# Nanobody mutations against an XRE family regulator

The target is an XRE family transcriptional regulator from Hyphomicrobium sulfonivorans.

Target sequence: MLSQIENGQSVPTILLLKRVADALDVQLSALIAPPEPRRTVVLTRKNATVLSSAGGSFTLRSLLPEHNVMSADIFEGSIAVDHAEVLPSRAEATAESVVIVRGRAELTVGDDSAPILLEEGDAAYVVETDSPRSLRNVFNGETHFYLVRARAANL

Starting nanobody, numbered sequentially like the target: QVQLQESGGGLVQAGDSLRLSCAASGRISSDLLMGWFRQAPGKEREFVAASSRIEFYVDSVKGRFTISRNNAKNTVYLQMNSLKPEDTAVYYCVALDDWDFGSVLRPSSYDYWGQGTQVTVSS

Backbone model:
């Protein structure tokens, strides 16, 4: 509702809050009530914010709304033919899952590890979150994947 | 403690180019993500582009905007080509120390914000 009502240092009187509610044509209870339960949110591709690499060879979009109760991130991603992308590490200890939805990819965890082949429908659960990870498309079209990352604060 | 100073905004016509600069000072780590958000009148702040070891763009500016970085000067640049009236906004330089893909898009994740520079694109 009115997100700029300051939570803080000068708590308004109930009368002041009533005047604010009247000016905004809302009930006073809306200004002081707990947040409403969330409804189903649909995230469409048409309205998605897509993160793209400079050449467009790697893309990610979030599959969660910005304000959500999950302590995780879920992305849909794509990798162009003959492209490999390094997935950035995070200082927080987290785990991630990579699921191949279409195509084929090689996952490398750490600099010296042999690649792990992931076929369509395969998933890799990675707990070495402080190691570099890369995903290389080895399909003769775009490889599509989901990336699920748990945030440390959600334990 | 990072301080960010933007420059390069202004008024241009559709189709023109502008280059924004943002200089960072203070404690600068080598893995600091630096980038840009913008806020059009009446709209929320939205991600534009960011640079660290890789560069990210919002889809609406891909191919028109290029982010680059001069690490010796701790400066990030946003080259804005083929400007459109819908690019009119205040552009904020931002920085984030400990980033991942989820944090790149969220304004609340960014520790450091510049004061903003106005870009106005007239038809």
């Amino acid at each position: 509702m009115l997100s700029q009502i300051e939570n803080g240092q000068s708590v308004p009187t109930i009368l002041l809050l009533k005047r604010v509610a009247d000016a905004l044509d809302v009930q006073l209870s809306a200004l002081i009530a707990p947040p409403e339960p969330r409804r189903t949110v649909v995230l469409t591709r048409k309205n998605a914010t897509v993160l793209s690499s400079a050449g467009g060879s790697f893309t990610l979009r979030s599959l969660l709304p910005e304000h959500n109760v999950m302590s995780a991130d879920i992305f849909e991603g794509s990798i162009a033919v003959d492209h490999a992308e390094v997935l950035p590490s995070r200082a927080e200890a987290t785990a991630e899952s990579v699921v191949i939805v279409r195509g084929r990819a090689e996952l490398t965890v750490g600099d010296d590890s042999a690649p792990i082949l992931l076929e369509e429908g395969d998933a890799a659960y990675v707990v070495e979150t402080d190691s570099p990870r890369s995903l290389r498309n080895v399909f003769n079209g775009e490889t599509h994947f989901y990336l699920v990352r748990a945030r440390a604060a959600n334990l | 403690q990072v301080q960010l100073q933007e420059s390069g905004g202004g008024l241009v016509q559709a189709g023109d180019s502008l280059r924004l600069s943002c200089a960072a000072s203070g404690r600068i780590s080598s893995d600091l993500l630096m980038g840009w958000f913008r806020q059009a009148p009446g709209k929320e702040r939205e991600f534009v582009a960011a640079s660290s070891r890789i560069e990210f763009y919002v889809d609406s500016v891909k191919g028109r905007f290029t982010i680059s970085r001069n690490n010796a000067k701790n400066t990030v640049y946003l080259q804005m080509n083929s400007l459109k009236p819908e690019d009119t906004a205040v552009y904020y330089c931002v920085a984030l120390d400990d980033w991942d893909f989820g944090s790149v898009l969220r304004p609340s994740s960014y520790d450091y914000w510049g004061q903003g520079t106005q870009v106005t694109v007239s038809s």

All structures and effects described here are predictions from a model, and none has been verified by measurement.

## Round 1: F56L, F101E, G102R

These three mutations make a much poorer predicted binder. In the starting nanobody, F56 rests against target L51, F101 sits among target F58, L60, F75, L87 and P88, and G102 grazes target D73 and F75. The variant cannot be placed reliably, but burying a charge at 101 is probably costly. The start remains the parent sequence.

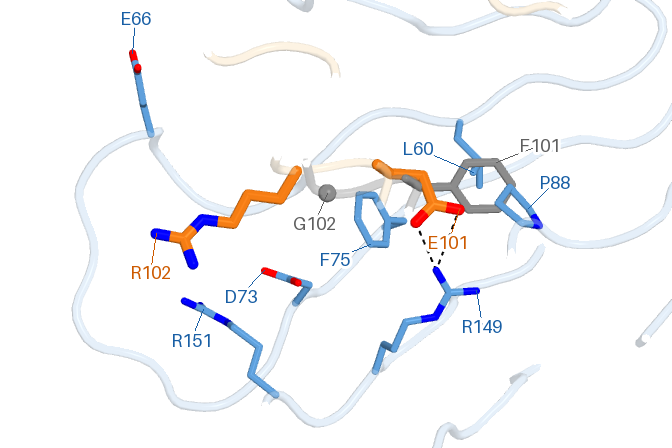
F101E and G102R near target L60, D73 and F75, with old side chains in gray, new ones in orange and target residues in blue. In every panel, a dashed line is a polar contact in that particular model; the description keeps to bonds found in a majority of the models.

## Round 2: E55D, G102S, L105P

This variant is a poorer predicted binder and is dropped. The parent's L105 lies against target T49 and L51, while its E55 only skims target S52 to A54. The new contacts are uncertain. Proline at 105 and the loss of glycine at 102 both restrict the backbone, which may distort CDR3.

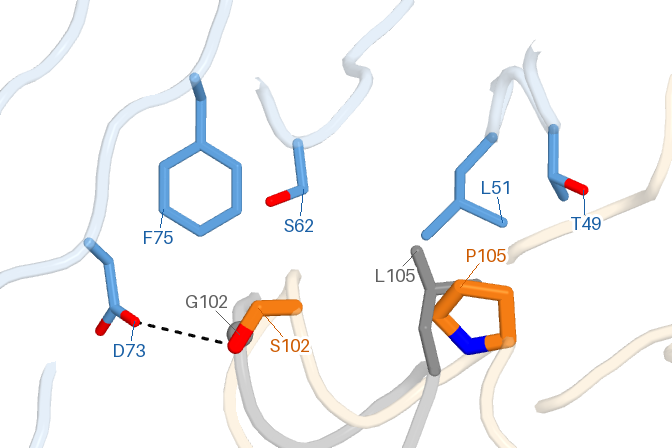
G102S and L105P with target T49, L51, D73 and F75.

## Round 3: F56L, L96I, F101Y

The result is a much better predicted binder, and it becomes the parent sequence. The nanobody's Y101 stays in the hydrophobic pocket, exchanges target L87 for L51 and hydrogen bonds to target E85. Its L56 leaves target L51 and brushes S52, while position 96 makes no lasting contact. Nanobody D98 and D100 also settle against target R90 and R149, respectively. The gain cannot be assigned to any one mutation.

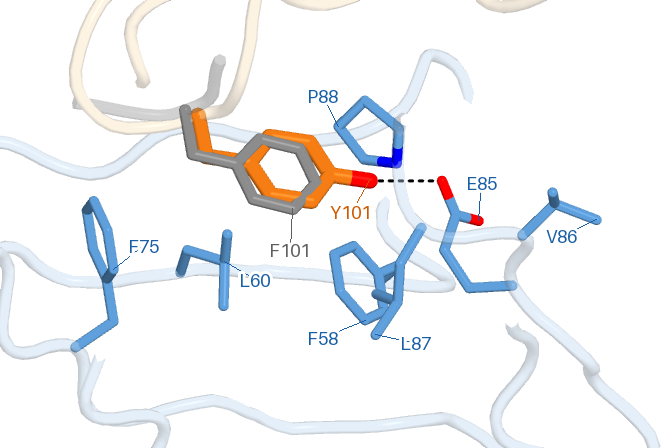
F101Y among target F58, L60, F75, E85 and P88.

## Round 4: V58H, D100E, Y101F

A much poorer predicted binder results, so the parent stays. Its D100 forms salt bridges with target R90 and R149, its Y101 bonds to target E85, and its V58 grazes target V50. Glutamate keeps the charge but may reach too far, and phenylalanine lacks the hydroxyl. With no dependable model of the complex, the cause stays open.

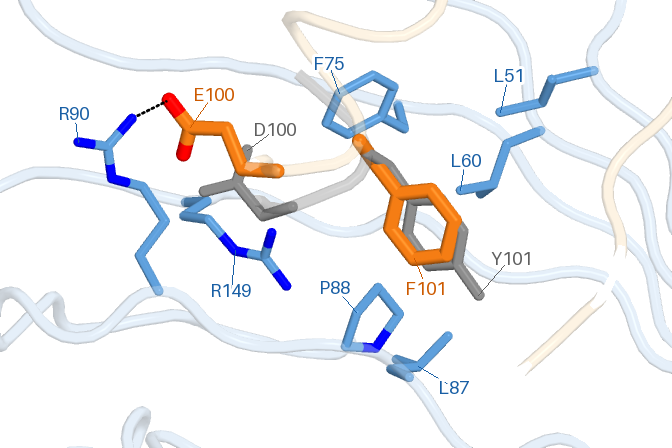
Y101F and D100E with target L60, F75, R90 and R149.

## Round 5: Y57G, Y101R, L105I

Together these give a much poorer predicted binder, which is set aside. The parent's Y57 pairs its backbone with target S52 and leans on A54, and its L105 covers target T49 and L51. The variant's position is unresolved. Glycine may loosen the backbone pairing, and arginine at 101 brings charge to a largely nonpolar pocket.

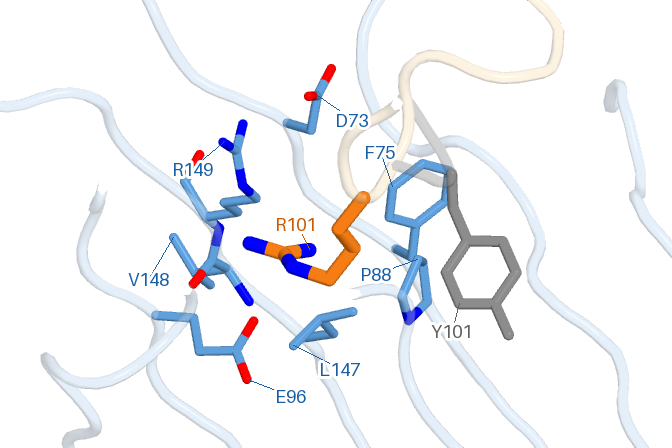
Y101R, with the variant laid onto the earlier design's pose, near target D73, F75 and L147.

## Round 6: V58M, Y101M

The double methionine variant is a much poorer predicted binder and is not kept. No trustworthy arrangement emerges for it. Since the parent's V58 hardly meets target V50, the loss of the ring at 101 is the likelier cause. Methionine is hydrophobic, but offers no flat face to target F58, F75 and P88.

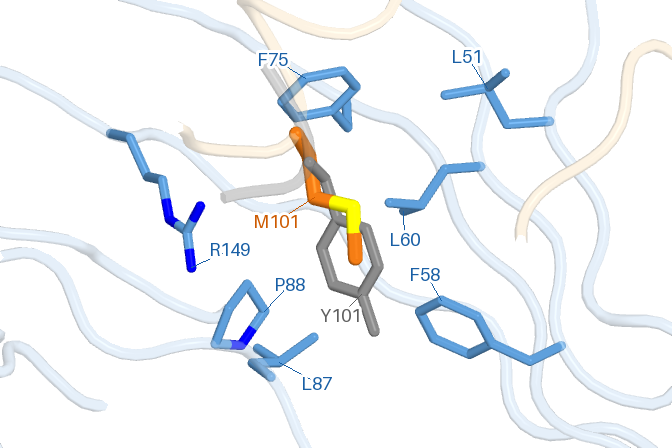
Y101M with target L51, F58, F75 and P88.

## Round 7: I28V, V58I, D97W

This set yields a better predicted binder and is carried forward. Nanobody I58 now brushes target T49 as well as V50. Positions 28 in CDR1 and 97 in CDR3 have no persistent target contact before or after. The contacts do little to explain the gain, which might instead come from the shape of the loops.

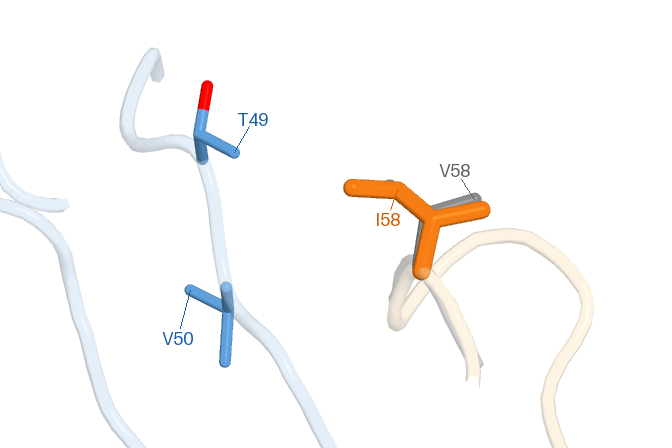
V58I beside target T49 and V50.

## Round 8: D59E, D98S, L105M

The variant is a poorer predicted binder, leaving the parent in place. Nanobody E59 keeps the backbone pairing with target V50 but loses the hydrogen bond to S52. Serine at 98 gives up a salt bridge with target R90 and a hydrogen bond to the A91 backbone, and M105 retains target L51 but not T49. Nanobody L56 gains target L51 while Y57 loses A54. The lost polar contacts plausibly contribute to the decline.

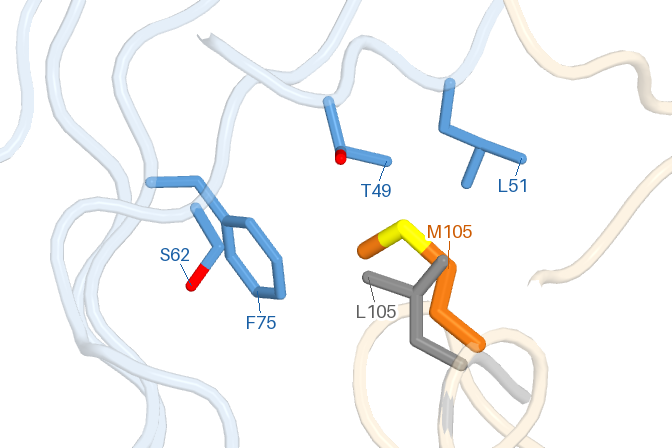
L105M with target T49, L51 and F75.

## Round 9: I54L, E55D, G102Q

This combination is a much poorer predicted binder and is discarded. All three parent residues touch the target only lightly: I54 at target E85 and V86, E55 at S52 to A54, and G102 at D73 and F75. The model finds no settled placement for the variant. Light contact need not mean spare room, and glutamine at 102 may crowd the loop.

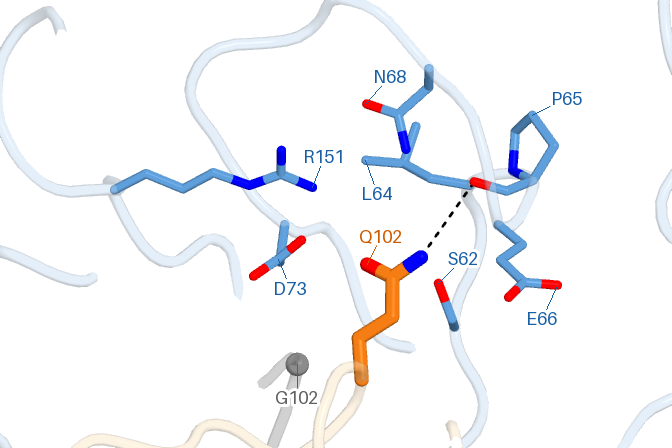
G102Q near target S62, E66, D73 and R151.

## Round 10: Y57F, W99F, L105I

Though conservative, these mutations produce a much poorer predicted binder, and the parent stands. Nanobody F57 still meets target S52 and A54, and F99 still lies on target P88, but I105 holds only target L51, losing T49. Elsewhere, nanobody D98 and D100 lose their salt bridges to target R90, and D59 its hydrogen bond to target S52. Small changes of shape seem to disturb polar contacts beyond the mutated sites.

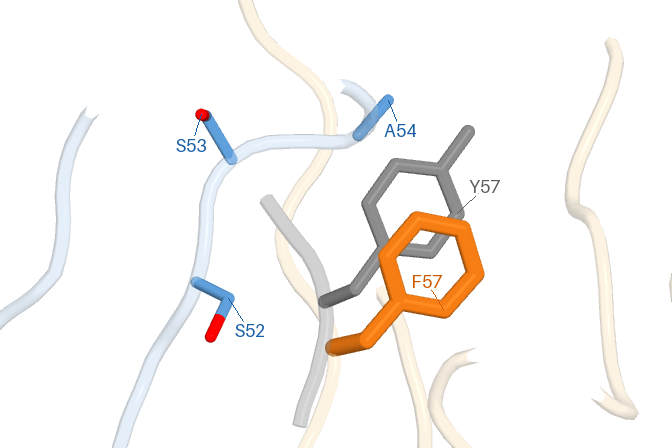
Y57F beside target S52, S53 and A54.

## Round 11: E55W, Y57K, D98T

Here the outcome is a much poorer predicted binder, with no change of parent. The variant's contacts cannot be read with confidence. Threonine at 98 cannot reproduce the salt bridge to target R90, lysine replaces the ring that lay on target A54, and tryptophan adds bulk near target S52. Any of these could be responsible.

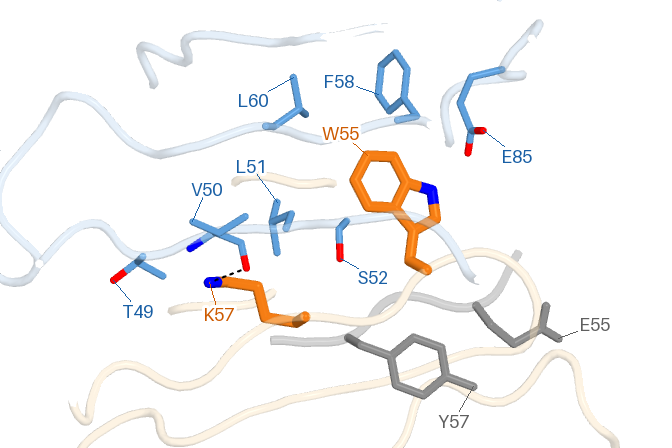
E55W and Y57K with target V50, L51, S52 and F58.

## Round 12: D100N, V104N, L105V

These mutations leave a much poorer predicted binder and are abandoned. In the parent, D100 pairs with target R90, and V104 and L105 both cover target L51. The variant has no well-defined binding mode. Neutralizing 100 would ease repulsion from target D73 but remove the salt bridge, while a polar 104 and a shorter 105 probably cover the leucine less well.

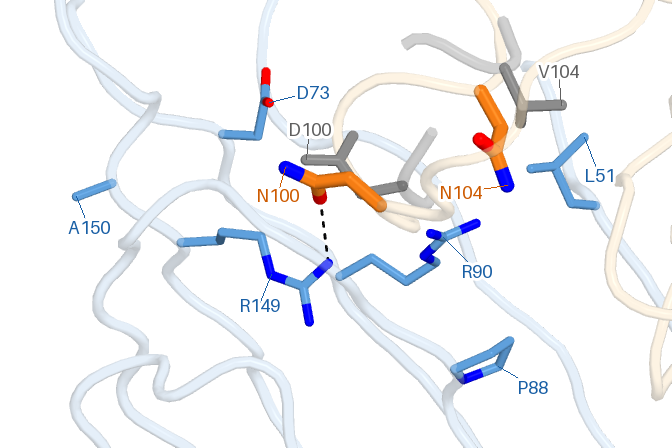
D100N and V104N with target L51, D73, R90 and R149.

## Round 13: Y101F, P107S

The pair gives a better predicted binder, which takes over as the parent sequence. Nanobody F101 touches the same residues as Y101, which in this parent are target L51, F58, L60, F75, L87, P88 and L147. Serine at 107 drops the proline's faint contact with target E66, and framework E44 gains a hydrogen bond to target H67.

The hydroxyl at 101 thus appears dispensable. Y101F also occurred in round 4, which suggests that V58H, D100E or the different parent caused that decline.

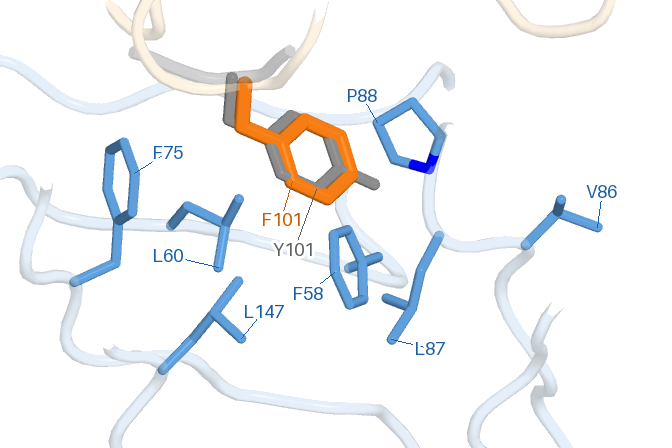
Y101F among target F58, L60, F75, L87, P88 and L147.

## Round 14: Y57S, R106V

This makes for a much poorer predicted binder, and neither mutation is retained. Nanobody S57 preserves the backbone pairing with target S52 but no longer reaches A54. Valine at 106 loses the arginine's salt bridge with target D73 and its contact with R151. Nanobody I58 moves onto target T49, but E44, D59 and D98 lose contacts with target H67, S52 and R90, respectively. Relieving the like-charge pairing with target R151 apparently does not offset these losses.

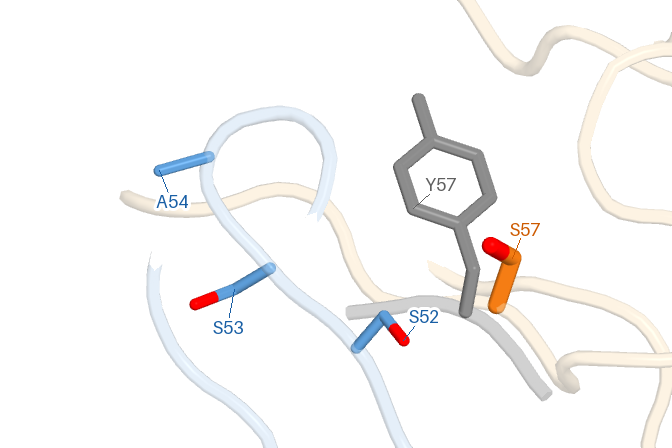
Y57S next to target S52, S53 and A54.

## Round 15: I58E, D59I, L105G

The change gives a much poorer predicted binder, so the parent is kept. Nanobody I59 maintains the backbone pairing with target V50 but cannot hydrogen bond to S52 through its side chain, and E58 merely skims target A48 to V50. Glycine at 105 loses target T49 and F75 and scarcely reaches L51. Nanobody F101 also loses target L51, D98 its salt bridge to R90, and E44 its bond to H67. Uncovering the hydrophobic patch is a likely part of the cost.

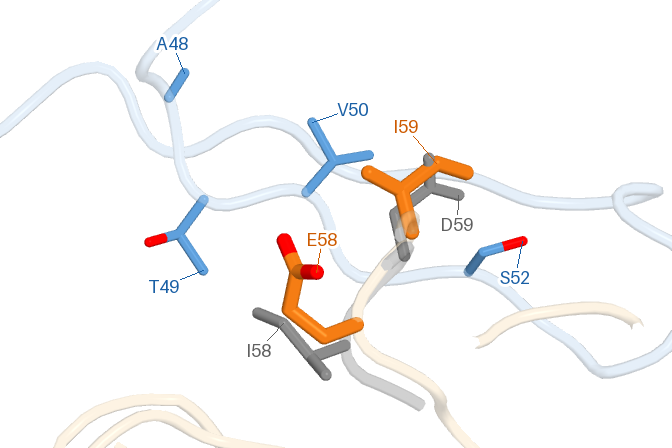
D59I and I58E along target A48, T49, V50 and S52.

## Round 16: Y57V, D98Q, G102N

Against the parent, this is a much poorer predicted binder and goes no further. Its placement is too uncertain to trace contacts. Valine has less reach toward target A54, glutamine lacks the charge that pairs with target R90, and asparagine adds a side chain where glycine lay near target D73 and F75.

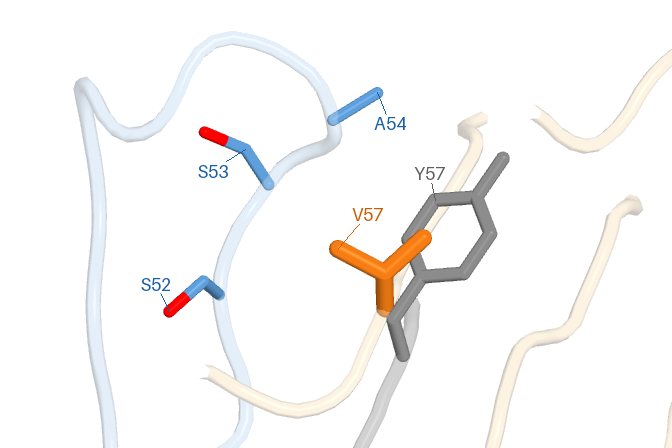
Y57V with target S52, S53 and A54.

## Round 17: I54A, Y57R, W99F

A much poorer predicted binder comes of these mutations, and they are dropped. The parent's I54 brushes target E85 and V86, its Y57 rests on target A54, and its W99 lies against target P88. No convincing complex is modelled for the variant. Aromatic rings stack well on proline, so the smaller ring at 99 may matter, as may the charge at 57.

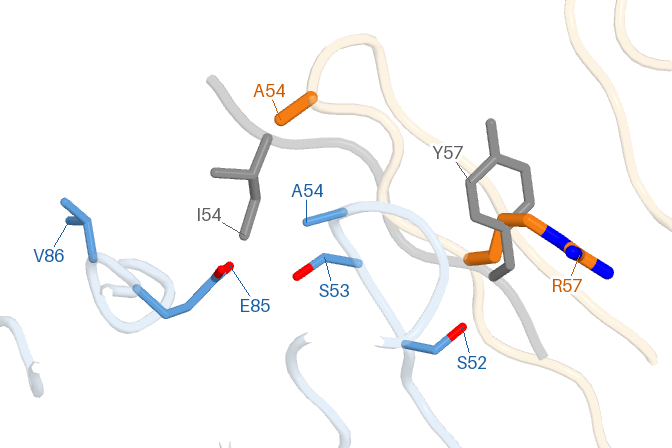
Y57R and I54A with target S52, A54, E85 and V86.

## Round 18: D98T, W99P, V104L

The variant is a much poorer predicted binder, and the parent is unchanged. The new contacts are again undetermined. Threonine removes the charge facing target R90, proline removes the ring system against target P88 and constrains CDR3, and leucine may fit target L51 differently from valine.

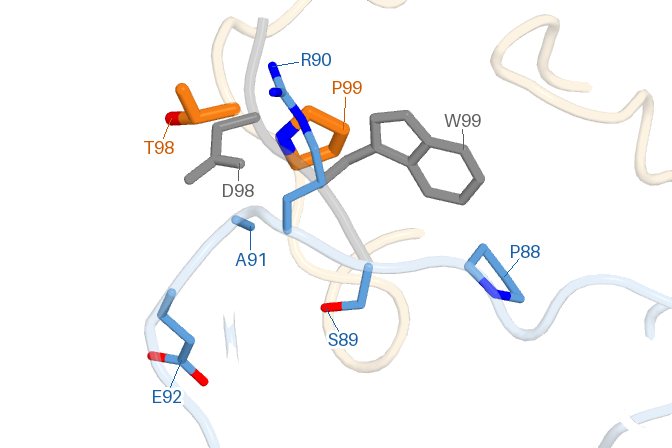
D98T and W99P along target P88, R90, A91 and E92.

## The resulting design

The best design is the one from round 13, a much better predicted binder than the start, with a confidently modelled interface. It carries I28V, F56L, V58I, L96I, D97W and P107S, and position 101 has returned to phenylalanine.

Final sequence: QVQLQESGGGLVQAGDSLRLSCAASGRVSSDLLMGWFRQAPGKEREFVAASSRIELYIDSVKGRFTISRNNAKNTVYLQMNSLKPEDTAVYYCVAIWDWDFGSVLRSSSYDYWGQGTQVTVSS

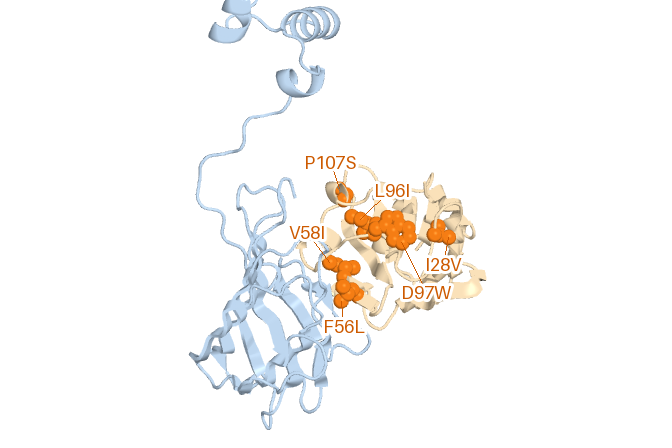
The whole final complex, with the target in pale blue, the nanobody in pale orange and side chains that differ from the start as orange spheres.

## What the target wants from a binder

The predictions favor an aromatic ring, phenylalanine or tyrosine, at nanobody 101, in the pocket formed by target L51, F58, L60, F75, L87, P88 and L147. Around it, nanobody F47, V104 and L105 cover target L51, and W99 lies on target P88.

They also favor matched charges at the rim: aspartates at nanobody 98 and 100 for target R90 and R149, and arginine at 106 for target D73. In CDR2, Y57 and D59 pair their backbones with target S52 and V50, and their side chains add contact with A54 and a hydrogen bond to S52.

The changes to avoid, on these predictions, are a charged or nonaromatic residue at nanobody 101, any side chain at 102, loss of the rim charges, and replacement of Y57, W99 or L105, even by similar residues. Because every mutation was made in combination, these preferences are inferred from patterns across the variants. The mutations retained in the best design all lie at the margins of the interface or away from it, leaving the central side chains as they began.